Client: What surface of the target does this minibinder cover?

Consultant: It covers a patch of helices and neighbouring strands and loops on an excisionase family DNA binding domain-containing protein from Aurantimonadaceae. All structures and binding effects here are predicted by computation, not measured.

Client: The target sequence is: MRSESVSRGALTVDEFCAWASIGRSKFYNEVNAGRLLVRKLGRKSVVTMTDAQAWLDSLPVLETREAA

The starting binder is: SEEERRRLRERFRAEARRGFREDGEEDEAKIEGMARVMADLHMAGLDAVRSEEELDEFEKDLIMDGMLPAFAEVRRRKLEAIRRQ

In silico complex, binder last:
């Protein structure tokens, strides 16, 4: 059930890394590459849930098909 | 001051580069880009600190990134500024 999981509109850097199962170095690389968007929320840097999901959806699929 | 701020950002970048190299990253262009992002995020976080609680949270982030040595002198000055208000 995920009604209120939409309940968190944004993740801090630490929360995003935990949610995405990545380390801090990977986080910084994704931001530098422009694949991950980070926004300012007052005194915090956050990843909105929309941007987090878009990032997750953009990850490459493992290629296992053989050429015909 | 602006110059002190620029010097601190450069210190953060230098420490970030050192950390990424120690982690085994070999691509200098990637190291430069990641270090710039890390330094920019920490500079923004430091600029936003207004209380000792927020300073402690900021330090936690620096420790997780291995950046505390670059921050030690700046921490002392920031704490003094917070206490003077």
């Amino acid at each position: 059930m995920r009604s209120e999981s939409v309940s968190r509109g944004a993740l801090t850097v630490d929360e995003f890394c935990a949610w995405a199962s990545i380390g801090r170095s990977k986080f910084y690389n994704e931001v530098n590459a422009g694949r991950l968007l980070v926004r300012k929320l007052g005194r915090k840097s956050v990843v909105t849930m929309t941007d987090a999901q878009a990032w997750l959806d953009s990850l490459p699929v493992l290629e296992t098909r053989e050429a015909a | 001051s602006e110059e002190e701020r620029r010097r601190l950002r450069e210190r953060f970048r230098a420490e970030a580069r050192r950390g990424f190299r120690e982690d085994g990253e070999e691509d200098e262009a990637k190291i430069e880009g990641m270090a710039r992002v890390m330094a920019d995020l920490h500079m923004a976080g430091l600029d936003a600190v207004r209380s000792e609680e927020e300073l402690d949270e900021f330090e936690k982030d620096l420790i997780m990134d291995g950046m505390l040595p670059a921050f030690a002198e700046v921490r002392r000055r920031k704490l003094e500024a917070i206490r003077r208000q």

What comes of changing the binder from L to E at position 8?

Consultant: The edit is predicted to improve binding, and this becomes the best design so far. The starting binder has no reliable placement on the target, and its new E8, in helix 1, makes no lasting contact, so contacts do not explain the gain.

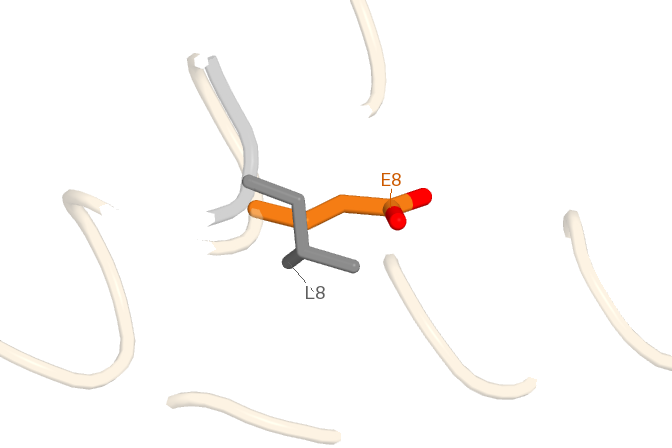
L to E at position 8, with the old side chain gray and the new one orange; target residues, blue when drawn, are too distant here. Each close-up shows one of several predicted models, with close polar atoms joined by dashes; the text goes by what most predictions agree on, which may be fewer bonds.

Client: On top of that, what about K to R at position 60 with D to Q at position 65?

Consultant: This is a better predicted binder, so both edits stay. Binder position 60, in helix 3, has no stable contact either way. In the binder's loop, D65 has a salt bridge to target R24 and a hydrogen bond to target Y28, whereas Q65 only grazes R24. New salt bridges join binder D23 to target R24 and binder E57 to target R43. That rearrangement may help, but neither edit can be credited alone.

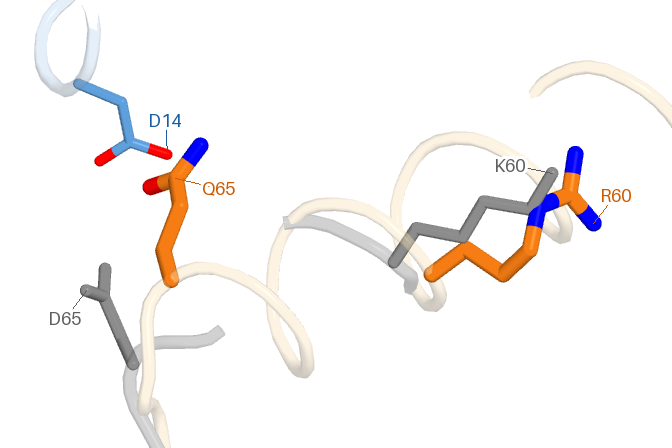
D to Q at position 65 and K to R at position 60, with target D14 and the old binder overlaid on the new pose.

Client: And M to L at position 38, L to M at position 41 and A to D at position 48?

Consultant: Together these helix 2 edits are predicted to boost binding, and they carry forward. Binder position 38 stays against target Y28, while position 41 shifts from target V38 and S45 to Y28 and V38. Binder D48 keeps alanine's contacts with target G42 and R43 and adds a salt bridge to K40. An acid plausibly suits that basic patch, though its share is not isolated.

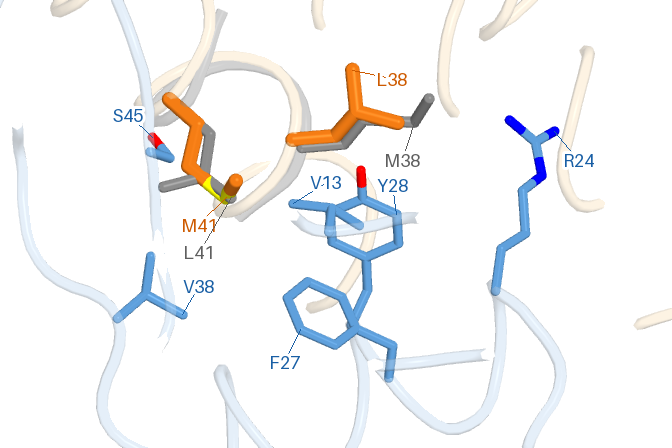
L to M at position 41 and M to L at position 38, with target F27, Y28, V38 and S45.

Client: What about G to S at position 66?

Consultant: The design is far less likely to bind, by the model, so glycine stays. Binder G66 has no persistent target contact, yet with serine the binder cannot be placed reliably. Perhaps this loop needs a backbone shape that glycine adopts more easily.

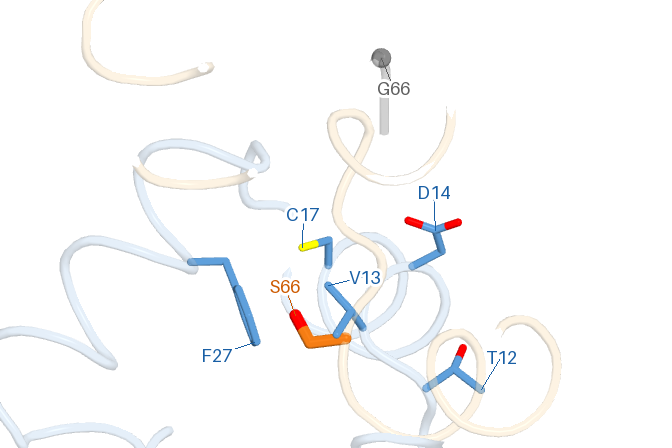
G to S at position 66, overlaid on the earlier pose, with target T12, V13, D14, C17 and F27.

Client: How does F to N at position 20 fare?

Consultant: It is predicted to impair binding severely and is dropped. Binder F20, in helix 1, rests against target R24, S25 and Y28; with asparagine, the docking becomes uncertain. A small polar amide probably cannot replace the ring's broad nonpolar surface.

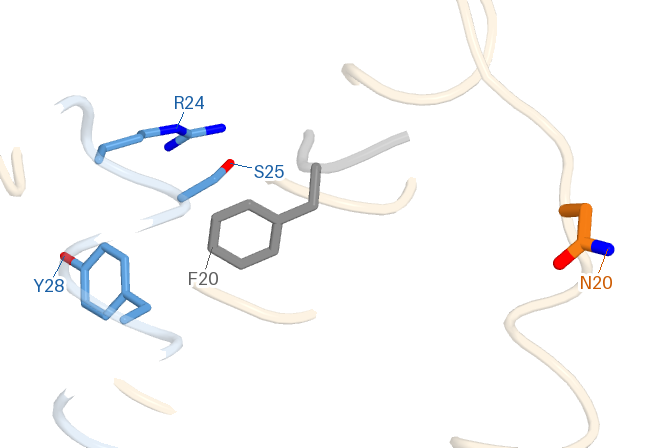
F to N at position 20, overlaid on the earlier pose, with target R24, S25 and Y28.

Client: And F to Y at position 20?

Consultant: This is a much poorer predicted binder than the best design so far, so binder F20 remains. Its fit against target R24, S25 and Y28 again gives way to an uncertain placement. Tyrosine adds only a hydroxyl, suggesting that the site is particular about both size and polarity.

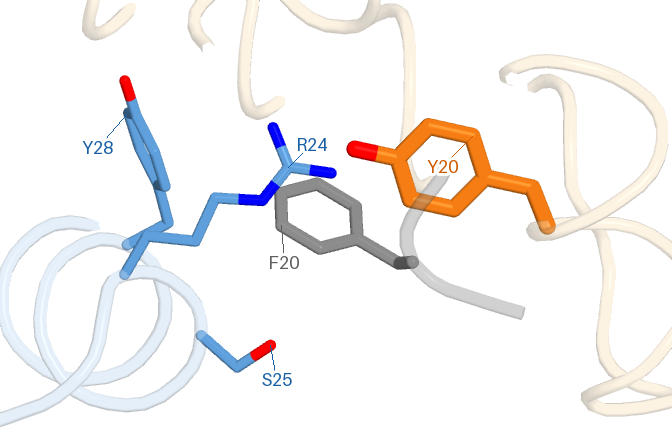
F to Y at position 20, overlaid on the earlier pose, with target R24, S25 and Y28.

Client: What does H to V at position 42 do?

Consultant: The design is superior by the score and becomes the best design so far. Neither side chain at this helix 2 position steadily touches the target, so the contacts offer no explanation.

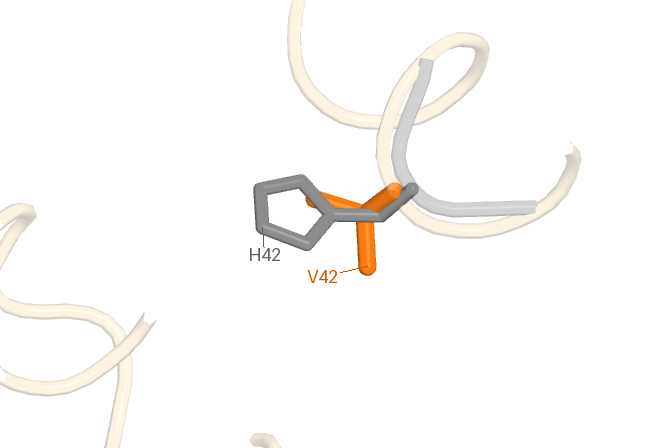
H to V at position 42, with no target residue near enough to draw.

Client: What about V to A at position 37?

Consultant: It is predicted to diminish binding sharply, so valine stays. Binder V37, in helix 2, nestles against target Y28, V31 and N32, while the alanine version finds no dependable position. Removing two methyl groups probably leaves this largely nonpolar patch underfilled.

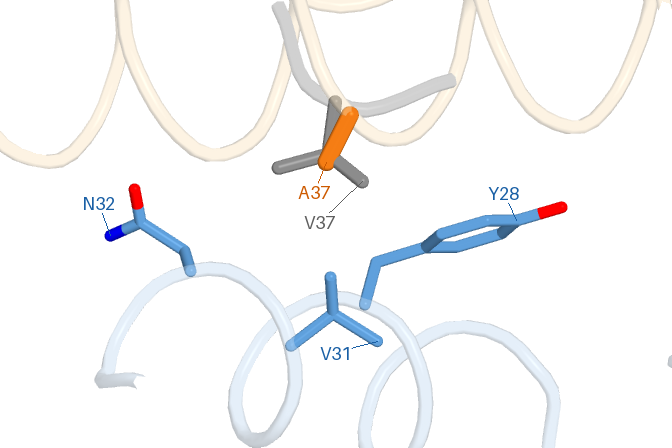
V to A at position 37, with target Y28, V31 and N32.

Client: And V to T at position 37, M to S at position 41 and G to D at position 45 together?

Consultant: By the model, this design is much less likely to bind, and none is kept. Beforehand, binder V37 meets target Y28, V31 and N32, binder M41 meets Y28, and binder G45 skims target K40, G42 and R43. Afterwards, no trustworthy arrangement emerges. Making this face of helix 2 more polar may spoil its packing, but the blame cannot be divided.

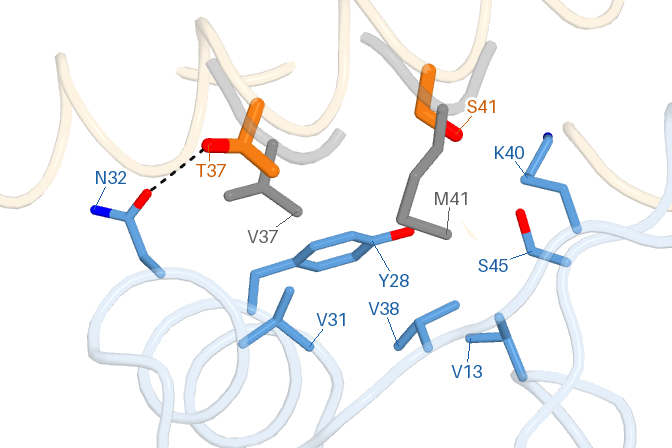
M to S at position 41 and V to T at position 37, with target Y28, V31, N32 and V38.

Client: How about M to F at position 43?

Consultant: It is predicted to improve binding and is carried forward. This helix 2 position has no regular target contact before or after. Elsewhere, binder F58 now meets target R43, and binder D61 touches target T12 and forms a backbone-to-backbone hydrogen bond with target D14. The effect may be indirect, through the seating of helix 3.

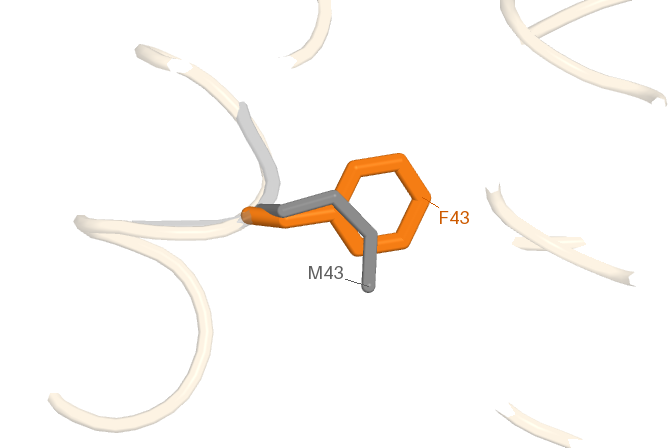
M to F at position 43, with no target residue near enough to draw.

Client: What happens with F to S at position 58?

Consultant: The design is far inferior by the score and is set aside. Binder F58, in helix 3, lies against target R43, and with serine the model cannot settle on a placement. A ring offers arginine a broad surface that serine presumably cannot supply.

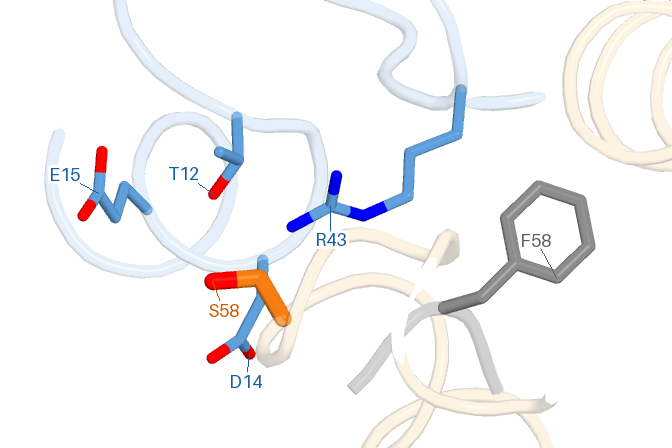
F to S at position 58, overlaid on the earlier pose, with target T12, D14, E15 and R43.

Client: And I to V at position 63?

Consultant: Predicted binding is about the same, and isoleucine stays. In the binder's loop, I63 contacts target V13, D14, C17 and R24, with a backbone hydrogen bond to R24. Valine loses only C17, so a slightly shorter branched side chain seems sufficient.

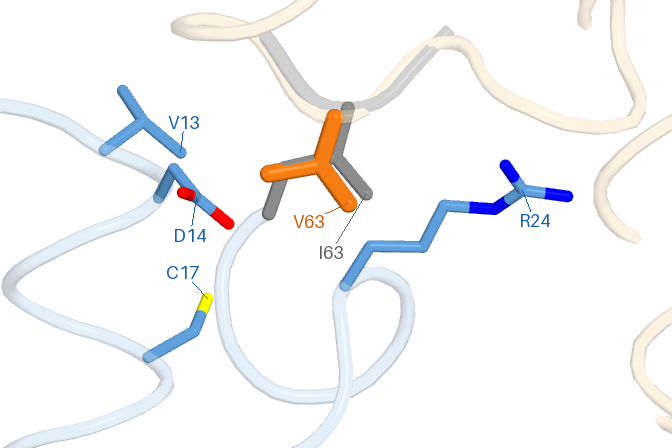
I to V at position 63, with target V13, D14, C17 and R24.

Client: What about G to Q at position 45 with E to Q at position 54?

Consultant: The design is roughly level by the score, so neither is adopted. Where glycine only skims the surface, binder Q45 reaches target K40, R43 and S45, hydrogen bonding to S45. Binder Q54, in helix 3, still touches target R43 but loses glutamate's salt bridge. Binder M41, A44 and F58 also lose contact with target F27, K40 and R43, respectively. Gains and losses may cancel.

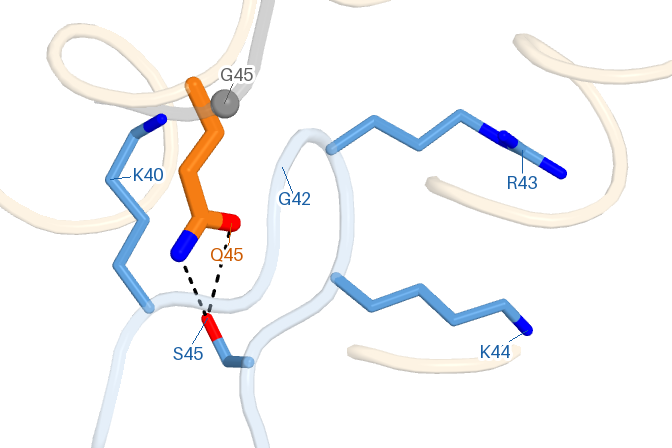
G to Q at position 45, with target K40, G42, R43, K44 and S45.

Client: How does R to M at position 60 fare?

Consultant: It gives a poorer predicted binder, so arginine remains. Binder R60 only brushes target D14, and methionine holds no contact. Binder Q65 and G66 gain hydrogen bonds to target Y28 and R24, respectively, but binder E57 loses a salt bridge to target K44, and binder D61 lets go of target T12 and D14. Those losses along helix 3 may outweigh the gains.

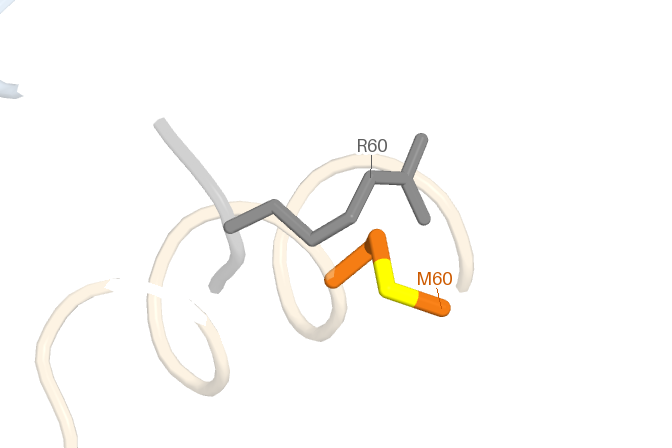
R to M at position 60, with the old binder overlaid on the new pose and no target residue near enough to draw.

Client: And D to A at position 61?

Consultant: This edit is predicted to boost binding and joins the best design so far. In helix 3, binder A61 gives up aspartate's contact with target T12 but keeps the backbone hydrogen bond to target D14. Binder F20 gains contact with target R24, while binder E57 loses its salt bridge to target K44. Removing a negative charge beside the acidic D14 may relieve repulsion.

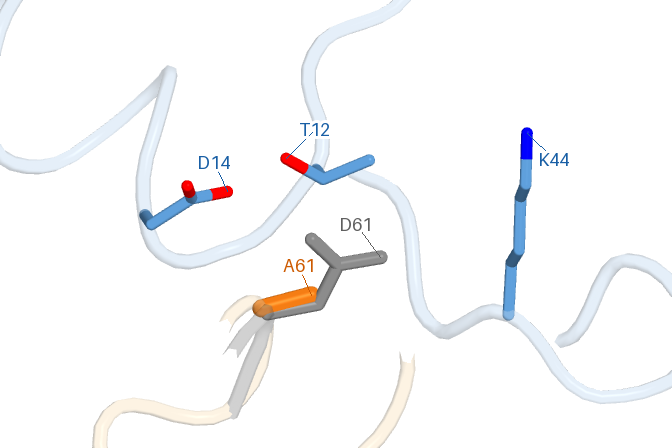
D to A at position 61, with target T12, D14 and K44.

Client: What does D to E at position 23 do?

Consultant: It is predicted to impair binding, so aspartate stays. Either acid in binder helix 1 forms a salt bridge with target R24 and a hydrogen bond to S25. With glutamate, however, binder F20 loses contact with R24, so the extra length may disturb neighbouring packing.

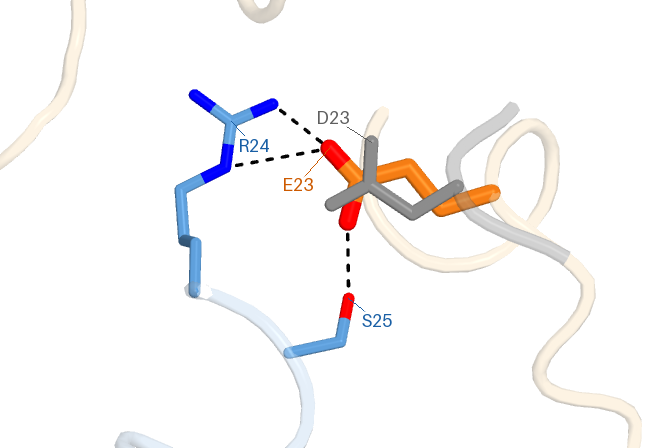
D to E at position 23, with target R24 and S25.

Client: What about E to Y at position 54 with F to Y at position 58?

Consultant: The pair is predicted to diminish binding greatly and is discarded. Binder position 54 loses its packing and salt bridge with target R43, and binder Y58 scarcely reaches that arginine. Binder D48 also parts from target K40 and G42, and binder F20 from target R24. A loosened hold on the basic patch is a likely cause, though the edits are not separated.

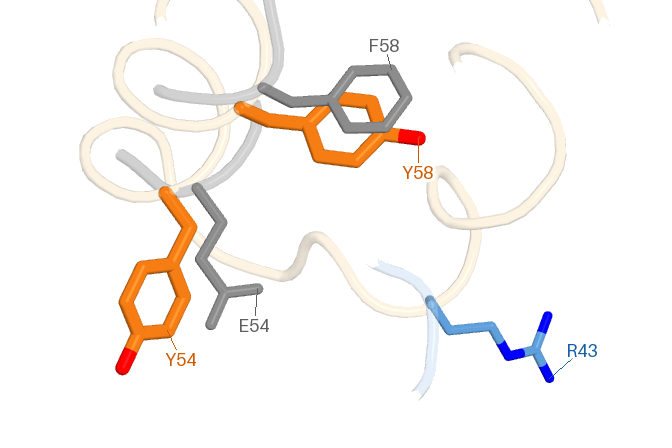
E to Y at position 54 and F to Y at position 58, with target R43.

Client: And A to I at position 61?

Consultant: That makes a far poorer predicted binder, so alanine stays. Binder I61 loses the backbone hydrogen bond to target D14. Binder L62 loses its contact with target V13 and its hydrogen bond to Y28, and binder F20 leaves target R24. A bulky branched side chain probably keeps the backbone from approaching closely.

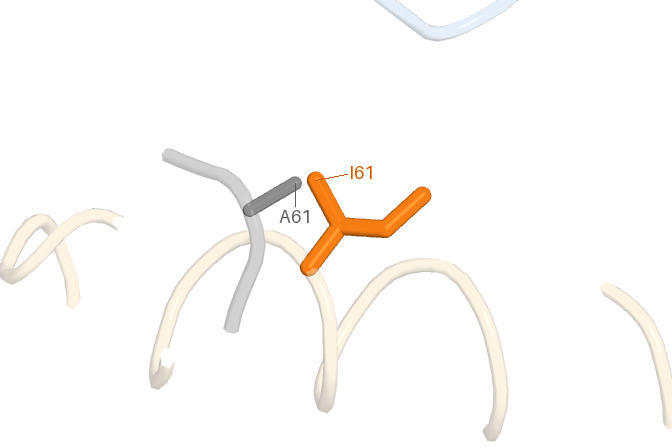
A to I at position 61, with the old binder overlaid on the new pose and no target residue near enough to draw.

Client: Which design is best overall?

Consultant: The one completed by D to A at position 61, which also carries E8, L38, M41, V42, F43, D48, R60 and Q65. It is a far better predicted binder than the start, with a confidently modelled interface.

Its sequence is: SEEERRRERERFRAEARRGFREDGEEDEAKIEGMARVLADMVFAGLDDVRSEEELDEFERALIMQGMLPAFAEVRRRKLEAIRRQ

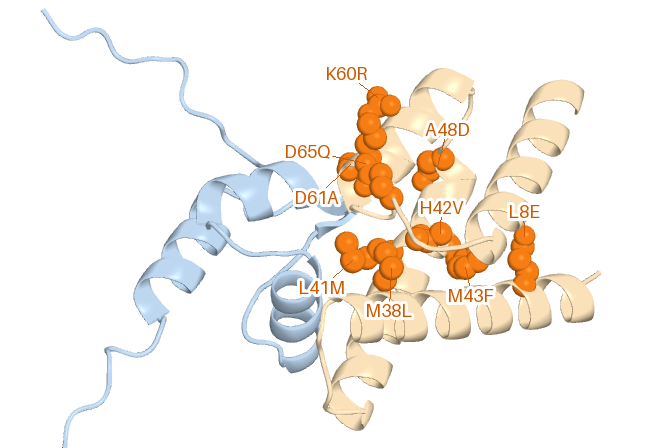
The whole final complex, with the target pale blue, the binder pale orange and side chains that differ from the start as orange spheres.

Client: So what does this target want from a binder?

Consultant: The predictions favor nonpolar packing around target Y28, supplied by binder F20, M34, V37, L38 and M41. They favor acids facing the target's basic residues: binder D23 at R24, D48 at K40, and E54 and E57 at R43, with binder F58 alongside. Near target V13 and D14, they favor a small uncharged residue at binder position 61, isoleucine or valine at 63, and glycine at 66 in the loop.

They argue against asparagine or tyrosine at binder position 20, a longer acid at 23, shrinking 37 or 58, methionine at 60 and bulk at 61. As combinations, polar replacements at 37, 41 and 45 and tyrosines at 54 and 58 are also disfavored.